An arginine projects from a helix of the target, a response regulatory domain-containing protein from the grasses (Poaceae), offering a binder both a charged tip and a long hydrocarbon stem. Near it lie an aspartate, several nonpolar side chains and a proline-bearing loop. A helical minibinder of 63 residues is modelled against this site. Every structure and binding effect described here is computed, not measured.

Target sequence: MSTPSIGNEPEGTRRPHVLVVDDTRGDRLVLTYLLQRSHVRVTAVEGVKEALEFLDSQNDVNMIVSDYCMPEMNGYDLLMEVKNSPPLAHIPVVIASSDNIPERIQKCLDGGAKEYIVKPVQIPDVLRILRYI

Starting binder sequence: SWEFLRRELAGSSIRQLEGEVRTAEAHVRTLAAQGRFSEVYREYLYLWNFLKAYLAERRRAAQ

The predicted pose of the binder on its target:
């Protein structure tokens, strides 16, 4: 015996999961705060290696927001790893950087980033990028 | 709260803390110059003030 269920979605299991990648502690903390206010689950890591390890072990990431300038590997390197990996290529990637450098912006967009945001990230930016999920 | 942040910052060098202060300051100044005294501005202002105080504490401890 069962009752039909129309439009019923499980609570809590549908919240988007955003991976934040940023070696700057303050930026990581503030962005995490802004995202959590929008009912987003957040995992925050300090660099590209950690991000790739997390993505290899978890399959529920709906968006990546990554800084550009990080030690050893930059945000473009992460973008390429994600876009060139078939299991990950569907994940929207947003770059958030303090640098307003047109050539870098265009390179990231040509590489498949959904957007390049010049820091500091603000609430309208958060609301806009969450629509890409 | 900021209490967990103090525990994490204990592992940072003075040079790293100086960089974090500069980044927070730059964001505060950018938002203020744009007239954007938003919640993001307030979060970075609190962070900047906290980091400055902590850096001063660390510098005193290093003497």

Each variant carries one binder mutation and is compared with the current lead, initially the starting design.

The first mutation is His27 to Trp, in the binder's second helix. The histidine hydrogen-bonds to target Asp27 and rests against Lys119 and Pro120. The change is predicted to weaken binding greatly. No reliable bound arrangement emerges, perhaps because the indole is too large for this space.

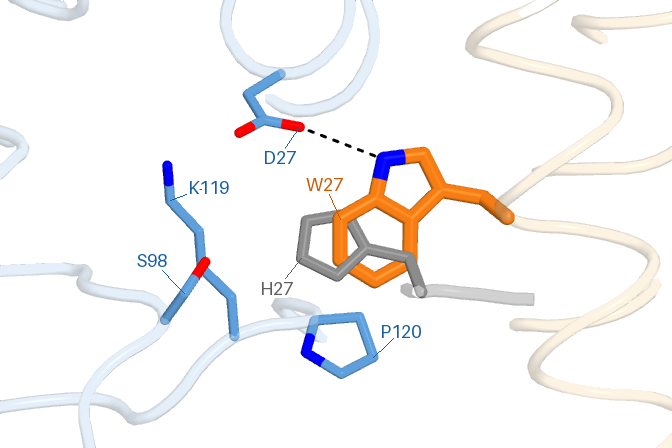
His27 to Trp, with the old side chain gray, the new one orange, and target Asp27, Lys119 and Pro120 blue. Only one of the repeated predictions is pictured each time, with dashes for its possible hydrogen bonds; the text follows the consensus of the predictions, so the two can differ.

Val40, in the third helix, touches target Leu34 and Gln122. With Val40 to Phe, the binder is predicted to bind far more weakly. Its placement becomes uncertain, suggesting that a ring does not fit where the compact valine sits.

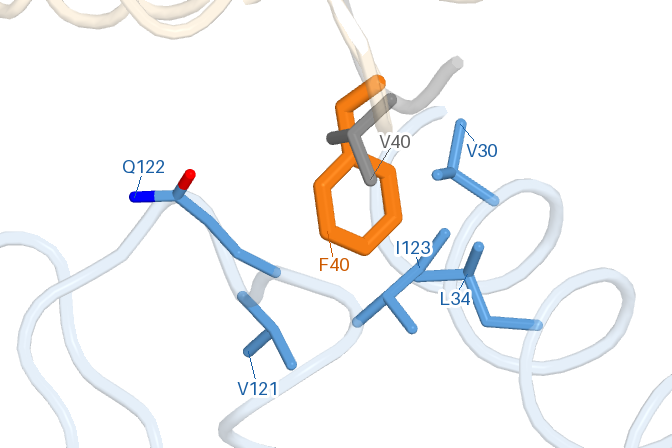
Val40 to Phe, overlaid on the current lead, with target Leu34 and Gln122.

Tyr44 to Trp replaces a third-helix residue that hydrogen-bonds to target Asp27 and contacts Val30. This is predicted to destabilize the complex severely, and no dependable structure results. Tryptophan probably cannot put a donor where the tyrosine hydroxyl meets the aspartate.

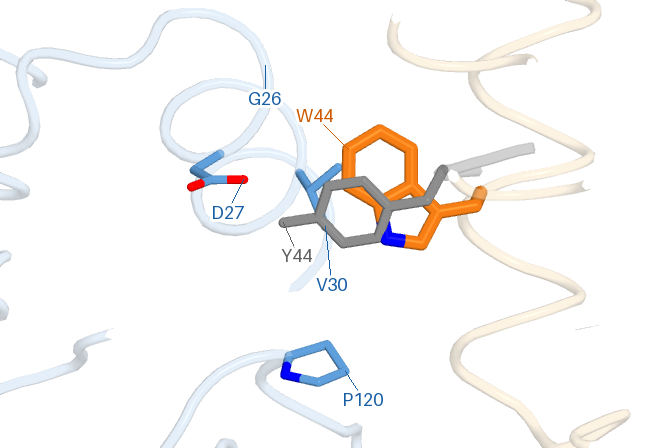
Tyr44 to Trp beside target Asp27 and Val30.

His27 to Tyr tries another ring in place of the histidine that meets target Asp27, Lys119 and Pro120. Much weaker binding is predicted, with no well-defined complex. Tyrosine can donate a hydrogen bond, but its longer reach may overshoot the aspartate.

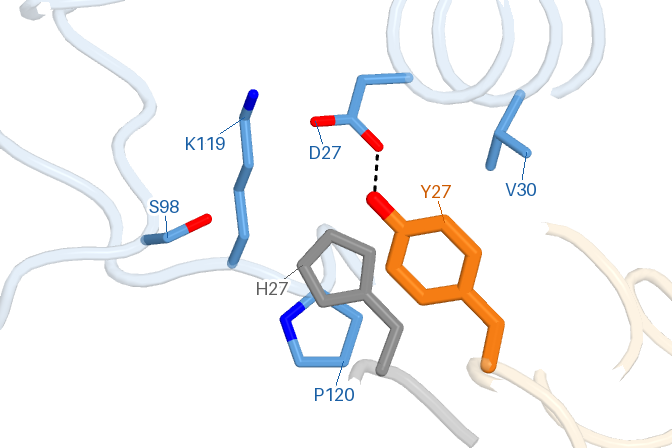
His27 to Tyr among target Asp27, Lys119 and Pro120.

Leu31 to Glu alters a second-helix residue lying against target Pro120. The mutation is predicted to weaken binding sharply, and the binder finds no convincing position. A carboxylate is costly to strip of water, and a proline ring likely offers little in return.

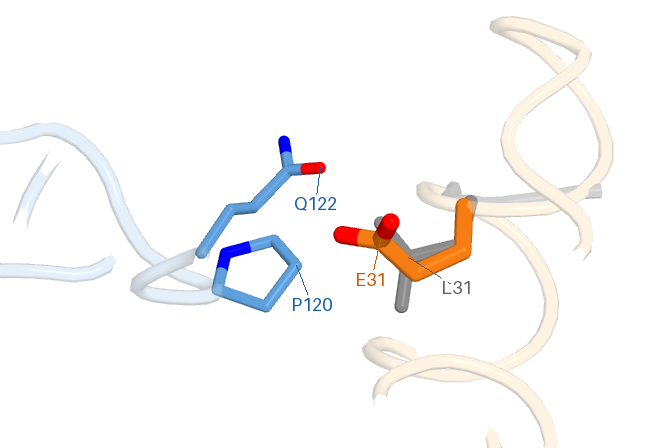
Leu31 to Glu, overlaid on the current lead, with target Pro120 and Gln122.

In the first helix, Glu8 forms a salt bridge with target Arg25, the projecting arginine. Glu8 to Arg is predicted to destabilize the complex greatly. The new contacts cannot be assigned, but repulsion between neighbouring positive charges is a plausible cause.

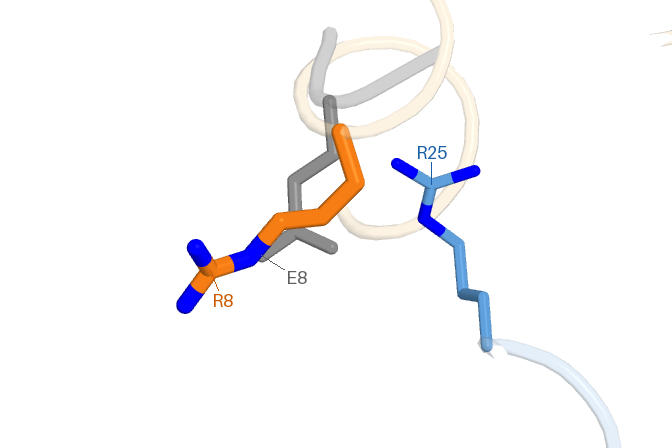
Glu8 to Arg, overlaid on the current lead, with target Arg25.

Tyr44 to His puts a smaller ring at the position that engages target Asp27 and Val30. This variant is predicted to bind much more weakly, and its geometry is unresolved. Histidine may be too short to reach the aspartate while covering the valine.

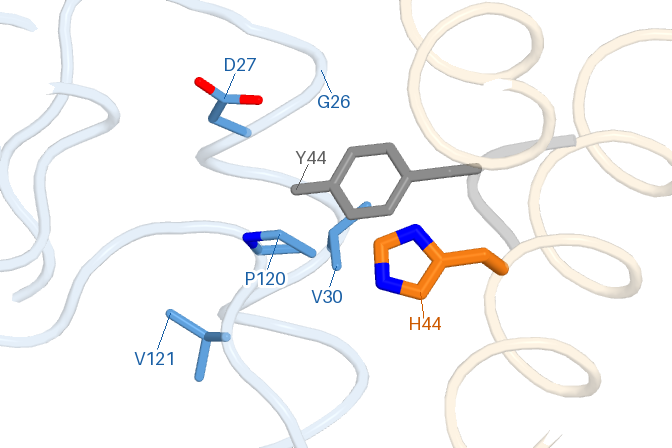
Tyr44 to His near target Asp27, Val30 and Pro120.

Glu43 to Gln removes a charge from the third helix, where the glutamate lies across target Val30 and Tyr33. The mutation is predicted to strengthen binding. Glutamine keeps the same partners, although binder Glu39 loses its salt bridge to target Arg37. A neutral amide is probably easier to bury against this largely nonpolar patch. The variant becomes the current lead.

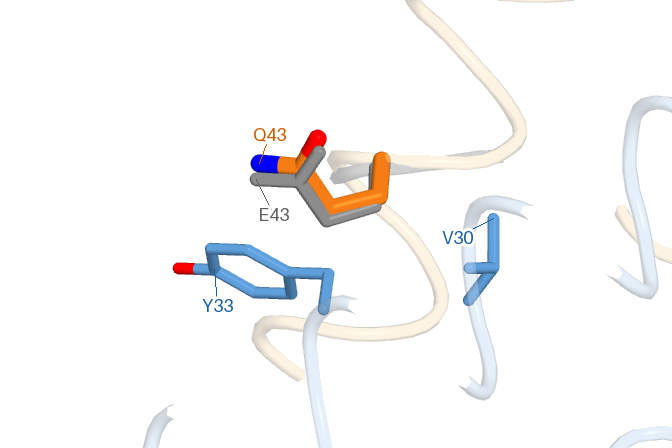
Glu43 to Gln against target Val30 and Tyr33.

Leu9, in the first helix, leans on target Arg25. Changing Leu9 to Lys is predicted to weaken binding drastically. No trustworthy complex is obtained, possibly because a positive charge now stands beside the arginine in place of nonpolar surface.

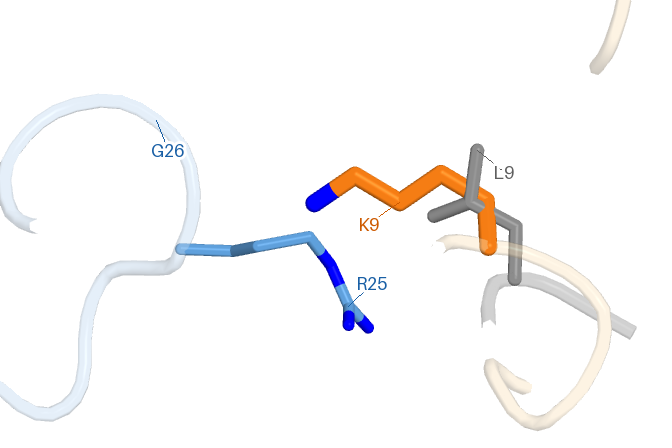
Leu9 to Lys, overlaid on the current lead, with target Arg25 and Gly26.

Gln43 to Ile exchanges the amide over target Val30 and Tyr33 for a branched hydrocarbon. The variant is predicted to bind more tightly. Isoleucine touches the same residues and presumably matches their nonpolar character better. Elsewhere, binder Glu20 trades its salt bridge with target Arg25 for contact with Thr24 and hydrogen bonds to the backbone of Arg25 and Gly26. Binder Ser12 and Glu39 lose their hydrogen bonds to target Arg25 and Tyr33, respectively, so the effect may not be purely local. Ile43 is carried forward.

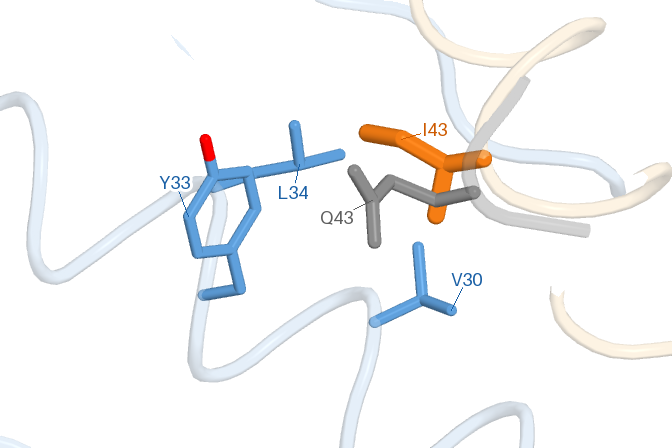
Gln43 to Ile with target Val30, Tyr33 and Leu34.

Leu31 to His substitutes a polar ring for the leucine on target Pro120. It is predicted to destabilize the complex markedly. Histidine still touches the proline, while binder Glu20 gives up its backbone hydrogen bonds for the earlier salt bridge and Ser12 again bonds to target Arg25. The local contact does not explain the loss, though greater polarity or the shift at Glu20 might.

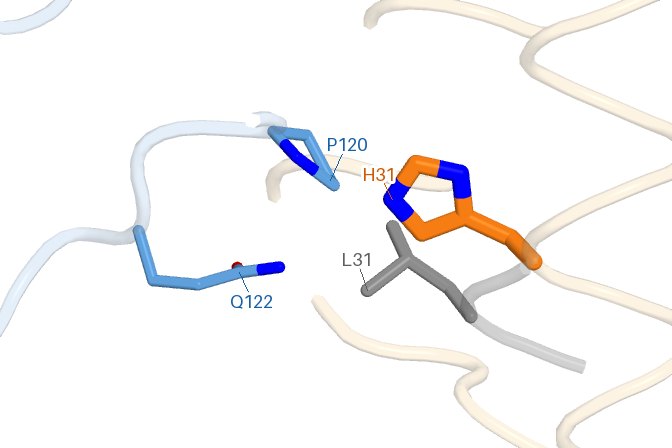
Leu31 to His beside target Pro120 and Gln122.

Glu20 to Pro changes the second-helix residue that contacts target Thr24 and hydrogen-bonds to the backbone of Arg25 and Gly26. Far weaker binding is predicted. Proline makes no lasting contact with the target. The missing carboxylate is a likely cause, and proline may also distort the helix.

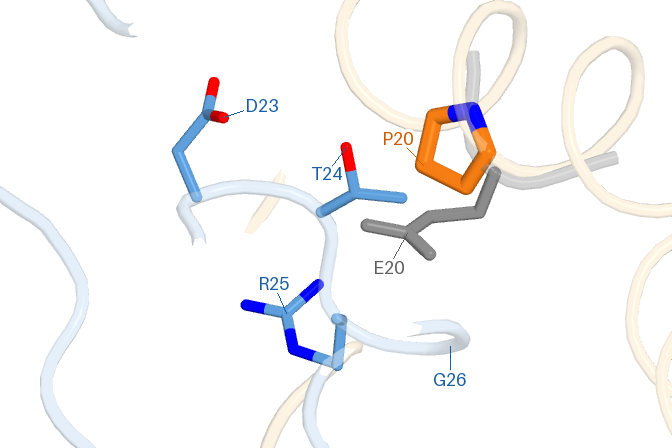
Glu20 to Pro with target Thr24, Arg25 and Gly26.

His27 to Asn places a small amide where the histidine meets target Asp27, Lys119 and Pro120. The binder is predicted to bind much more weakly. Asparagine retains the hydrogen bond and the proline contact but loses the lysine, and binder Glu20 and Ser12 revert to their earlier contacts with target Arg25. The hydrogen bond alone appears insufficient without the ring's packing.

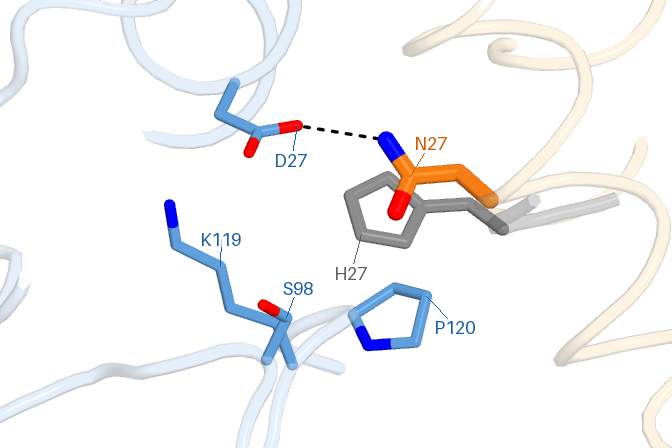
His27 to Asn among target Asp27, Lys119 and Pro120.

In the current lead, Leu9 only grazes target Arg25. Leu9 to Phe is predicted to stabilize the complex. The phenyl ring lies against the arginine and also reaches target Leu29, so its broader face probably covers surface that leucine leaves open. This variant becomes the current lead.

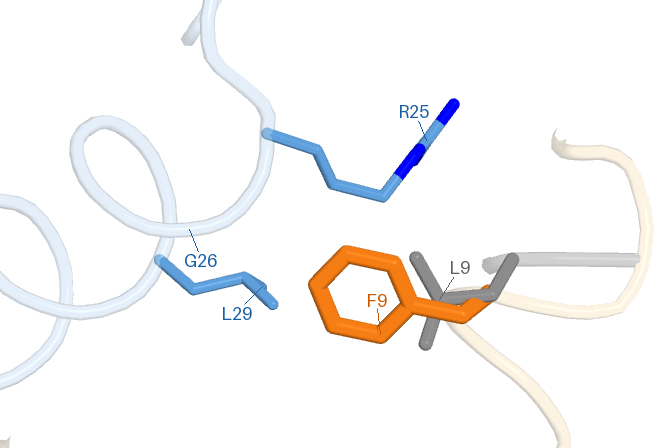
Leu9 to Phe with target Arg25 and Leu29.

Glu8 to Ala shortens a residue that now touches target Leu29 and makes both a salt bridge and a backbone hydrogen bond with Arg25. Binding is predicted to be essentially unchanged. Only the backbone bond remains, suggesting that the side chain adds little net benefit, as is common for exposed salt bridges. The current lead keeps Glu8.

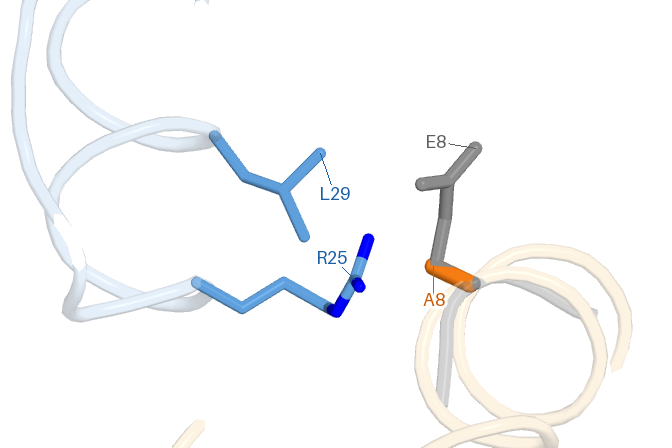
Glu8 to Ala near target Arg25 and Leu29.

Phe9 to Val replaces the ring spanning target Arg25 and Leu29 with a small branched group. This is predicted to weaken binding. Valine keeps only the arginine contact, while binder Phe4 comes to touch target Leu29. Around the arginine, binder Glu8 loses its salt bridge, Ser12 regains its hydrogen bond, and Glu20 partly returns to its earlier arrangement. Valine seems too short to do the ring's work.

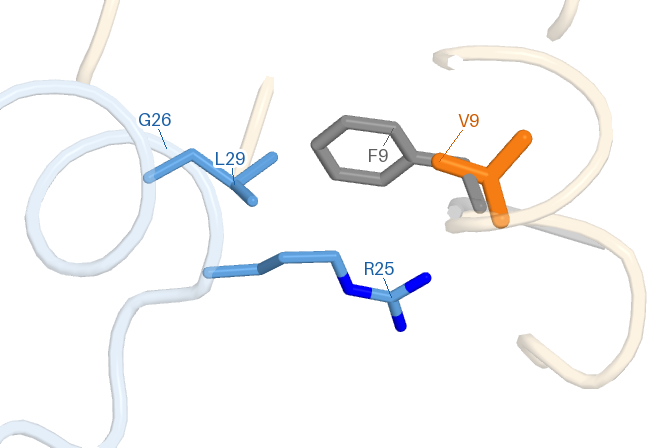
Phe9 to Val with target Arg25, Gly26 and Leu29.

Phe9 to Gln sets a flexible amide where the ring meets target Arg25 and Leu29. The variant is predicted to bind far more weakly and cannot be placed reliably. As with lysine, a polar end group probably suits this position poorly.

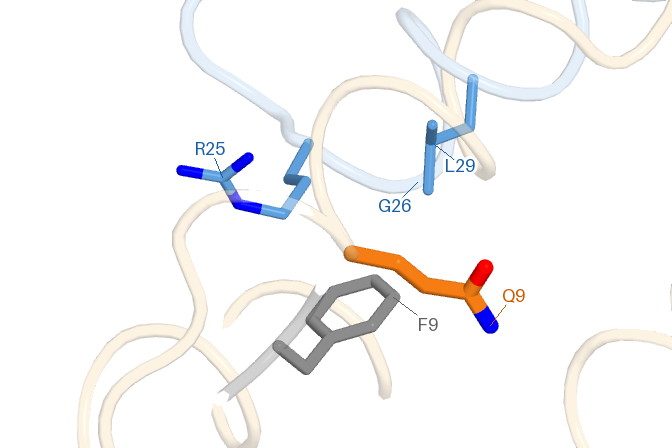
Phe9 to Gln, overlaid on the current lead, with target Arg25 and Leu29.

The best design overall combines Leu9 to Phe with Glu43 to Ile, reached by way of glutamine. It is predicted to bind far more tightly than the starting design, with a confidently modelled interface.

Final binder sequence: SWEFLRREFAGSSIRQLEGEVRTAEAHVRTLAAQGRFSEVYRIYLYLWNFLKAYLAERRRAAQ

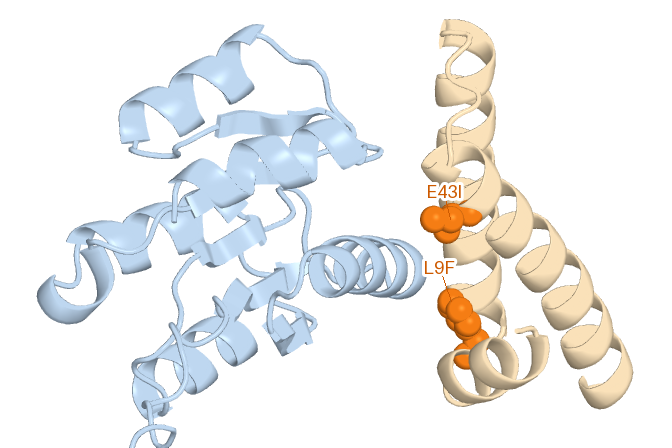
The final complex, with the target pale blue, the binder pale orange and side chains that differ from the start as orange spheres.

The predictions favor nonpolar side chains at several binder positions: phenylalanine at 9 across target Arg25 and Leu29, isoleucine at 43 over Val30 and Tyr33, leucine at 31 on Pro120, and a compact valine at 40 against Leu34 and Gln122. They also favor closely fitted polar groups, with binder His27 and Tyr44 bonding to target Asp27, and binder Glu20 to the backbone of target Arg25 and Gly26. Position 8 accepts alanine as well as glutamate.

The models argue against positive charge near target Arg25, polar residues at positions 9, 31 and 43, a bulky ring at 40 and proline at 20. At positions 27 and 44, every larger or smaller substitute tried is predicted to be costly, even though each can donate a hydrogen bond.